# Side-chain substitutions in a minibinder for ribosome hibernation promoting factor

The target was ribosome hibernation promoting factor.

Target sequence: MNIIVSGRHLDITPALRDYAESKVKKFEKYLSSISEALVTLSVEKYRHKAEVLLKANGVTIQAESVTGEIYASIDEVIEKLERQVKKHKEKLTSRRKENRPASLPSSSLSSEEETTPDIKIIKRNRFAMKPMTPEEAAMQMELLDKDFFVFRNAENGSINVIYKGGNGDFELIEPV

Starting binder: NNSRRMRRELLRERRRLRRRYVRIMRSFADRLNEAAEEGDEEEMENILRLMAARFERHREEMREIERLLRQQ

Backbone model:
């Protein structure tokens, strides 16, 4: 597993780096193959933010936490990730070809120009969203720790928005 | 009782803000689909940026309402 710890407006001491790395390494017990982990630590005044992004088997999992102290923020974000993984464990342990979040930037470059005149909208490929169901979008939203998510709905072919309401319910916004 | 009245008014405001947010986000979704049909990637990115900004405003409004509700 490749772990990258970076700071914004915060010096990453060896002790802080070791703490963050050690917490993230424990996730290998929950996910069979984590390839990359990006930890971003930042401070703005009294807000200490910890953000963690994990990549495993083509799935991206993300969480963030803000507290008054950076070590506490790391602890909280790890607890959030644990809950996300446990809640969605079945989906995370099975490999799915279309289980890529729309926000992933990887590998979109090589085929973006090719090709033939009958290429569908996919000829522009760089920003093509793979369709997913509202249920898959809700899972992606939780795995990425997002409060709203824009996706192409496989059930109607349109761009929809899903978000988590104040009561914890997921709400789907369809275009008219 | 003033506490009960304030709580009811806060709950009403919460519902109003949520309905406004849904209406605005539906309008953005319509504009995204129109931009996608036209292949206007620059407009799509602009709309997504505006949606993110509107969502952050909504979060701030809801946080304030929830804070006040906890005081009641």
């Amino acid at each position: 597993m490749n772990i990258i710890v970076s700071g914004r407006h915060l010096d990453i001491t060896p002790a802080l780096r070791d703490y963050a790395e050690s917490k993230v390494k424990k996730f290998e017990k929950y996910l069979s193959s984590i390839s990359e982990a990006l930890v971003t630590l930042s401070v703005e005044k009294y807000r200490h933010k910890a953000e963690v992004l994990l990549k495993a088997n083509g799935v991206t999992i993300q969480a963030e936490s803000v507290t008054g102290e950076i070590y506490a923020s790391i602890d909280e974000v790890i607890e959030k990730l644990e809950r996300q993984v446990k809640k969605h464990k079945e989906k995370l342990t099975s490999r799915r070809k279309e289980n890529r979040p729309a926000s992933l930037p990887s590998s979109s470059l090589s085929s973006e120009e090719e090709t033939t005149p009958d290429i569908k909208i996919i000829k522009r490929n760089r920003f093509a969203m793979k369709p997913m169901t509202p249920e898959e979008a809700a899972m992606q939203m939780e795995l990425l720790d997002k409060d709203f998510f824009v996706f192409r709905n496989a059930e109607n072919g349109s761009i929809n928005v899903i978000y988590k309401g104040g009561n914890g319910d997921f709400e789907l916004i369809e275009p008219v | 009782n003033n506490s009960r009245r304030m709580r009811r008014e806060l709950l009403r405001e919460r519902r109003r803000l949520r309905r406004r947010y849904v209406r605005i986000m539906r309008s953005f979704a319509d504009r995204l689909n129109e931009a996608a049909e036209e292949g206007d990637e620059e407009e799509m990115e602009n709309i997504l940026r505006l949606m993110a900004a509107r969502f952050e405003r909504h979060r701030e409004e809801m946080r304030e309402i929830e804070r006040l509700l906890r005081q009641q």

All structures and binding outcomes here were computed, not measured.

## Round 1: L32F

L32F was evaluated for its effect on binding, and the prediction was unfavorable. In the parent, the best design so far, L32 on the binder's first helix packed against the target's I159. With phenylalanine there, no reliable pose emerged, suggesting that a rigid ring fitted poorly beside this strand. L32 stayed.

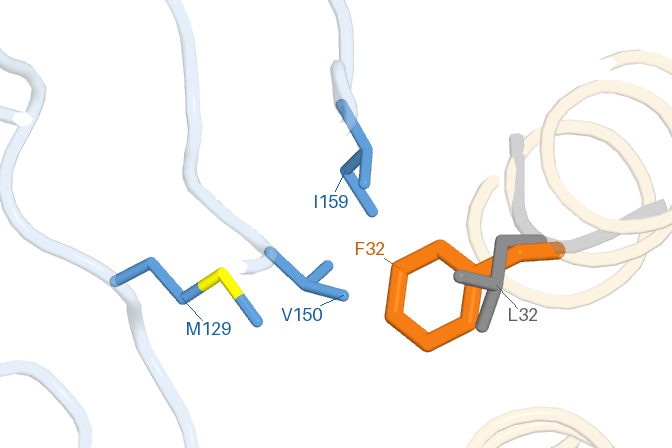
L32F overlaid on the parent's pose, with the old side chain gray, the new one orange and target residues M129, V150 and I159 blue. The close-ups each come from a single predicted structure, whose polar contacts are dashed; the description keeps to bonds found in a majority of the models.

## Round 2: R59E

Once R59E was in the sequence, predicted affinity was lower. R59, on the binder's second helix, had formed a salt bridge with the target's D147, and the variant could not be placed with confidence. Reversing the charge probably turned attraction into repulsion, and the arginine was retained.

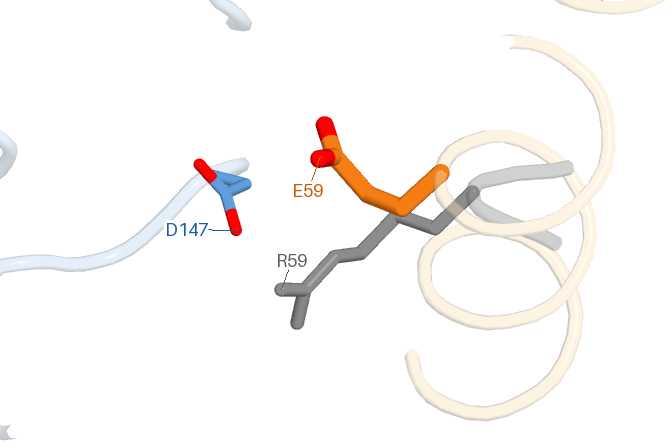
R59E overlaid on the parent's pose near the target's D147.

## Round 3: A29L

A29L, when placed in the parent, shifted modelled binding favorably. The alanine on the first helix had only grazed the target's I159, V161 and P175. Leucine packed against all of them and also reached N160, I173 and E174, apparently filling an underused hydrophobic pocket.

The pose shifted: binder F55 gained packing on the target's Y163, while binder R26 and D30 lost theirs on I173 and P175, respectively. This variant became the parent.

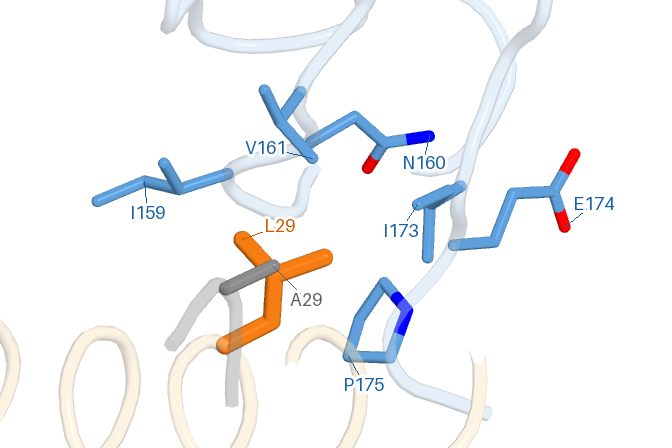
A29L among target residues I159, N160, V161, I173, E174 and P175.

## Round 4: R26S

The computed verdict on R26S was neutral. R26, on the first helix, had hydrogen-bonded to the backbone of the target's E174 and packed on P175. Serine kept the bond but lost the packing, and in a shifted pose binder D30 met P175 instead. The positive charge therefore seemed dispensable, but the parent remained unchanged.

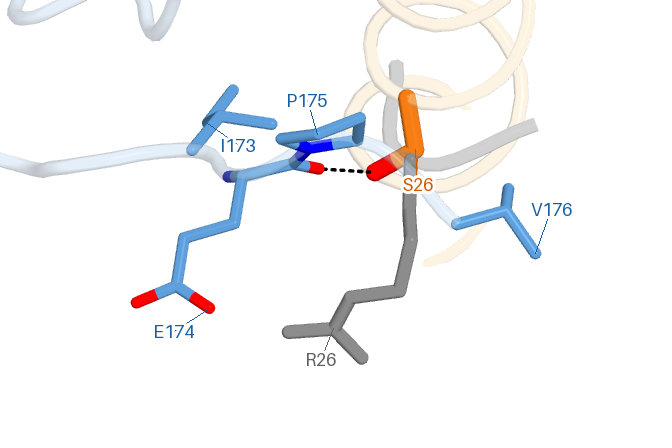
R26S beside target residues I173, E174, P175 and V176.

## Round 5: L29I

With L29I in place, affinity was predicted to fall. Isoleucine still touched the target's V161, I173 and P175, but lost I159, N160 and E174. The pose moved, and binder M51 also lost contact with V161. Isoleucine matches leucine in size but branches closer to the backbone, which probably left part of the pocket unfilled. Leucine was kept.

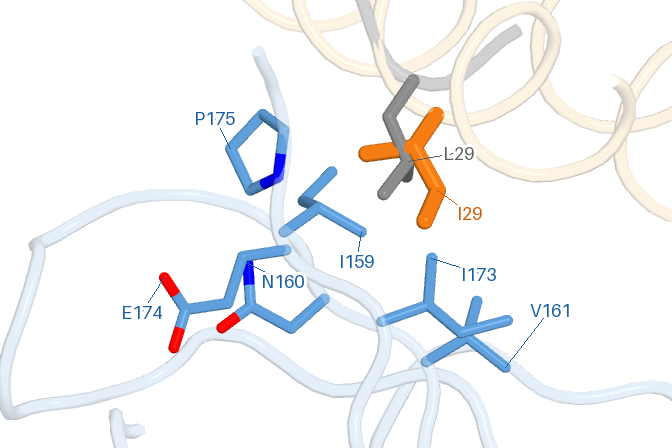
L29I among target residues I159, N160, V161, I173, E174 and P175.

## Round 6: R26Q

Introducing R26Q moved predicted binding in a favorable direction. Glutamine preserved the hydrogen bond to the target's E174 backbone and, as the pose adjusted, packed on V176 in place of P175. Arginine and serine had both made that bond, so the advantage may have come from a length better suited to the end of the target chain. R26Q was carried forward.

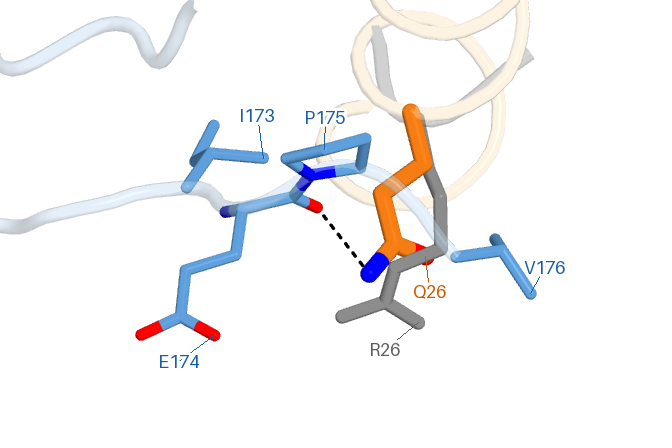
R26Q beside target residues I173, E174, P175 and V176.

## Round 7: L29K

L29K was assessed next, and the prediction was strongly unfavorable. Where leucine had nestled among the target's I159, V161, I173 and P175, lysine yielded no dependable pose. Burying a charge among nonpolar side chains is costly, which likely explained the size of the drop. The substitution was discarded.

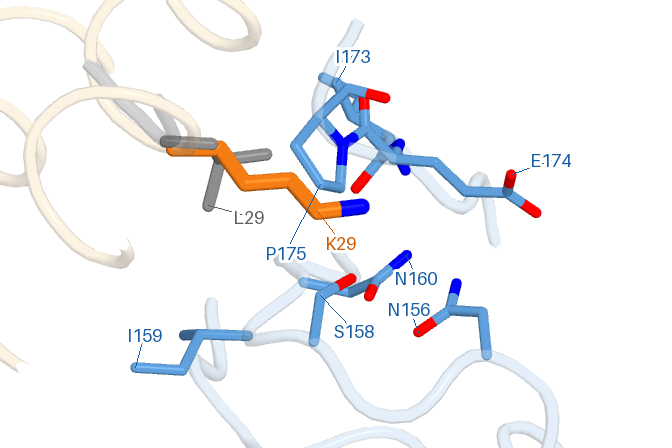
L29K overlaid on the parent's pose near target residues I159, I173 and P175.

## Round 8: R18H

After R18H, expected affinity was about the same. On the first helix, arginine's salt bridge with the target's E171 gave way to a hydrogen bond from histidine, and the pose shifted. One polar contact apparently served as well as the other. The parent kept R18.

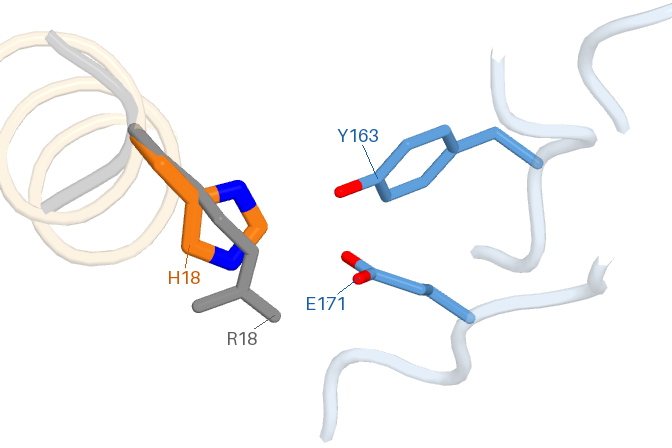
R18H near the target's Y163 and E171, with the parent overlaid on the new pose.

## Round 9: Q26Y

Placed in the parent, Q26Y shifted modelled binding sharply for the worse. Glutamine had bonded to the target's E174 backbone and rested on V176, whereas the tyrosine variant found no convincing pose. Since arginine, serine and glutamine had all been accommodated, the bulky, stiff ring was a plausible cause. Q26 stayed.

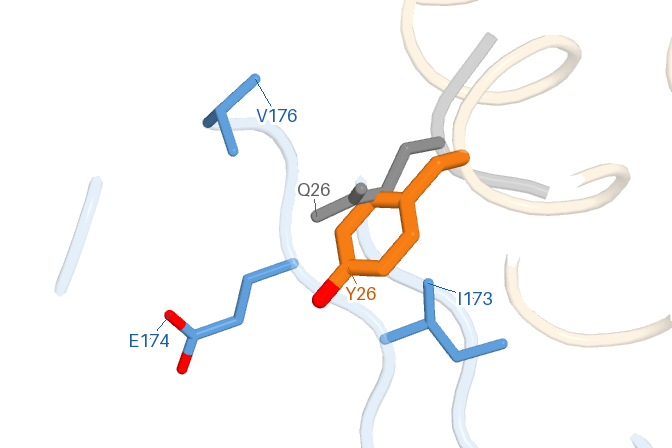
Q26Y beside target residues I173, E174 and V176.

## Round 10: L29I

L29I was evaluated again, now alongside Q26, and the predicted effect was unfavorable. As before, isoleucine gave up the target's I159, N160 and E174, and binder M51 lost V161. The preference for leucine thus held with either arginine or glutamine at binder position 26, and the parent stood.

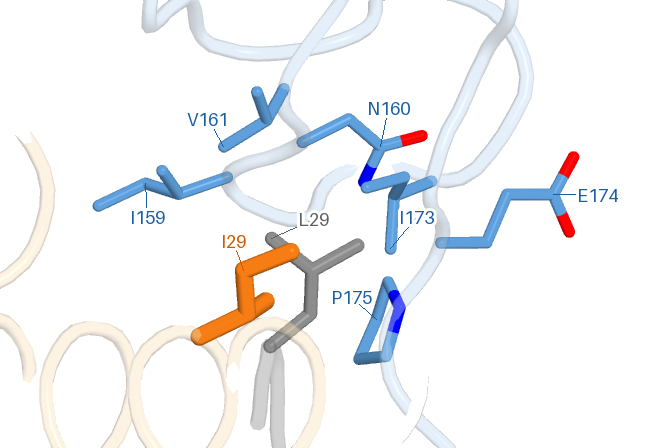
L29I with target residues I159, N160, V161, I173, E174 and P175.

## Round 11: Y21F

Once Y21F was in the sequence, predicted affinity was higher. Both rings packed from the first helix onto the target's Y163 and I173, so the contacts did not explain the gain. Removing the hydroxyl may have spared a polar group from partial burial. The F21 variant became the parent.

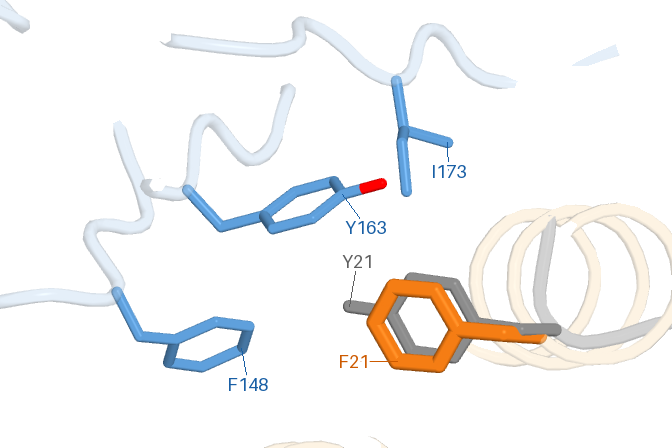
Y21F near target residues F148, Y163 and I173.

## Round 12: L32M

L32M left modelled binding roughly where it was. Methionine packed on the target's I159 as leucine had, and binder M51 gained contact with the target's V150. Together with round 1, this suggested that the position accepted a flexible aliphatic chain more readily than a ring. L32 was retained.

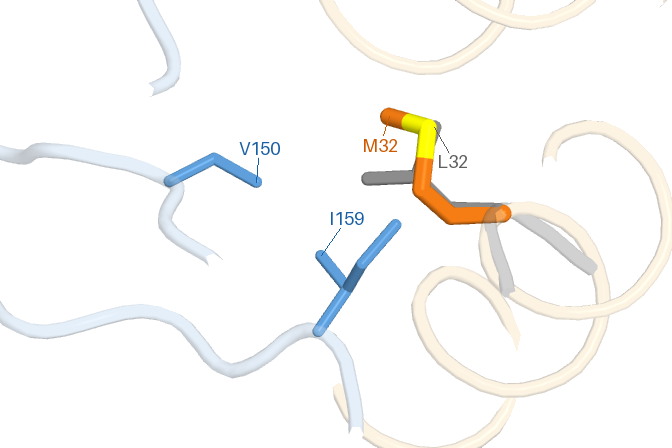
L32M near the target's V150 and I159, with the parent overlaid on the new pose.

## Round 13: R18F, L29S, N33R and E41Y

R18F, L29S, N33R and E41Y were evaluated together, and the prediction was strongly unfavorable. No credible pose remained. In the parent, R18 had paired with the target's E171, L29 had filled its pocket, and N33, also on the first helix, had packed on the target's I159 and hydrogen-bonded to its backbone. E41, on the second helix, had made no stable contact.

Putting a small polar serine at position 29 was a plausible contributor, given the earlier rounds, but no single substitution could be blamed. None was kept.

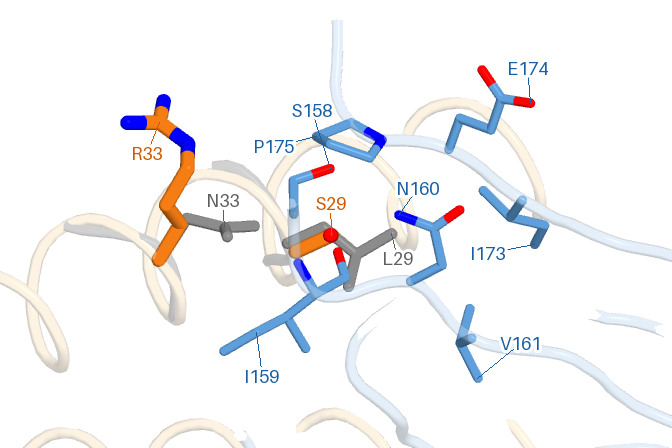
L29S and N33R overlaid on the parent's pose near target residues S158, I159, V161, I173 and P175.

## Round 14: L29V

With L29V in the sequence, computed affinity was lower. Like isoleucine, valine reached only the target's V161, I173 and P175. Binder Q26, D30 and N33 gained packing on the target's I173, V176 and P175, respectively, but binder F21 and V22 lost I173, and M25 lost F148. The rearrangement apparently could not make up for a shorter side chain in the pocket, and leucine stayed.

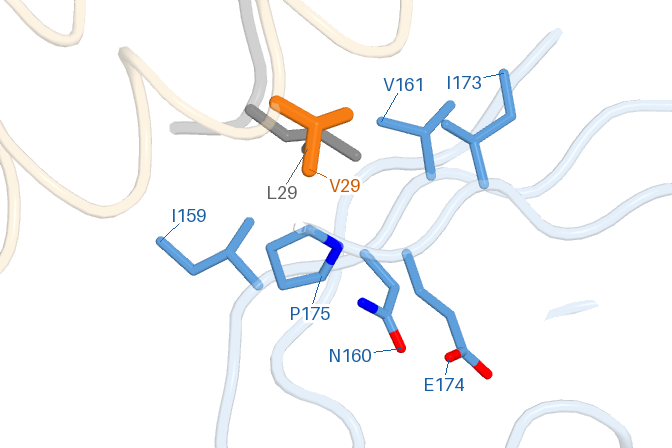
L29V among target residues I159, N160, V161, I173, E174 and P175.

## Round 15: R18H, F28Y, A36S and A52P

R18H, F28Y, A36S and A52P, placed together in the parent, shifted predicted binding favorably. On the first helix, H18 gave up the salt bridge and only brushed the target's Y163 and E171, while position 28 made no lasting contact before or after. A36 had skimmed the target's I159, whereas S36 hydrogen-bonded to R152. On the second helix, P52 packed against the target's F148, which alanine had hardly reached.

Elsewhere, binder N33, M51 and F55 gained the target's S158, V150 and V161, respectively, while M25 lost F148 and F55 lost D147. The new hydrogen bond and proline packing may have helped, but neither was tested alone, and R18H had been neutral in an earlier parent. All four were carried forward.

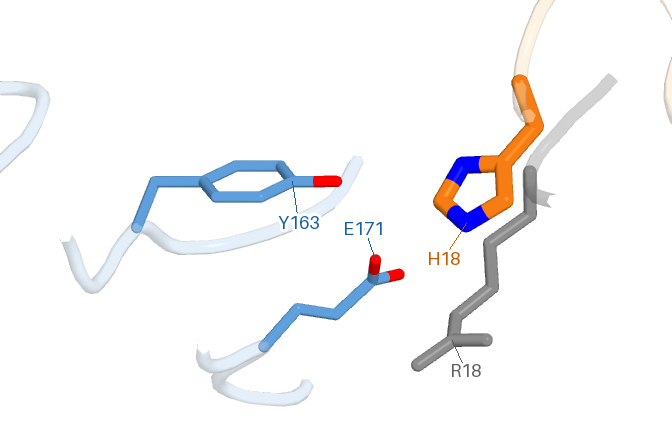
R18H near the target's Y163 and E171.

## Round 16: N2S

The predicted effect of N2S was neutral. Neither asparagine nor serine made a steady target contact from this loop at the binder's N-terminus, which was consistent with the lack of change. N2 was kept.

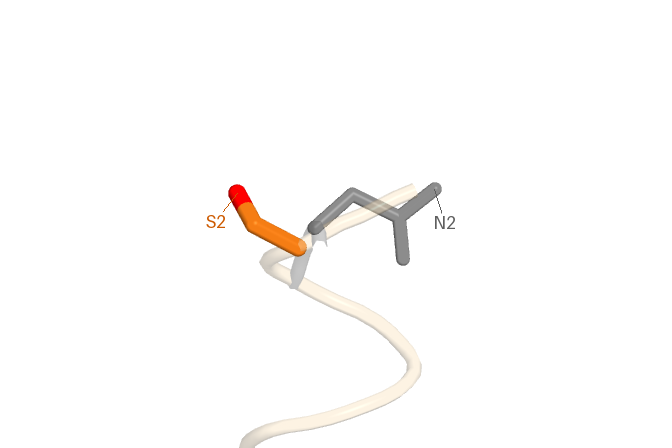
N2S with the parent overlaid on the new pose and no target residue close enough to draw.

## What the predictions favored

The best design came from round 15 and carried R18H, Y21F, R26Q, F28Y, A29L, A36S and A52P. Its interface was modelled with confidence, and its predicted binding was far better than that of the starting binder.

Final binder: NNSRRMRRELLRERRRLHRRFVRIMQSYLDRLNEASEEGDEEEMENILRLMPARFERHREEMREIERLLRQQ

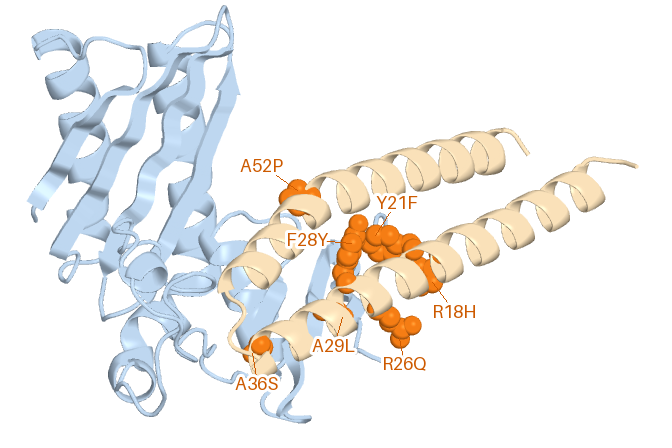
The final complex, with the target pale blue, the binder pale orange and side chains that differ from the start shown as orange spheres.

The predictions favored hydrophobic coverage of the target's strands, centered on leucine at binder position 29 among the target's I159, V161, I173 and P175. Phenylalanine was preferred to tyrosine at binder position 21, against the target's Y163, and leucine or methionine suited position 32, against I159. Binder V22 and M25 covered the target's I173. From the second helix, L48, M51, P52 and F55 spread across the target's F148, V150, V161 and Y163, while E41 and M44 met F127.

Around this core, the models favored polar partners: glutamine at binder position 26 for the target's E174 backbone, and arginine at 59 for D147. Binder D30 and N33 bonded to the backbones of the target's V176 and I159, and S36 bonded to R152, although their individual contributions were not isolated. Position 18 accepted arginine or histidine.

The predictions argued against aromatic rings at binder positions 26 and 32, a negative charge facing the target's D147, and small, β-branched or charged side chains at binder position 29.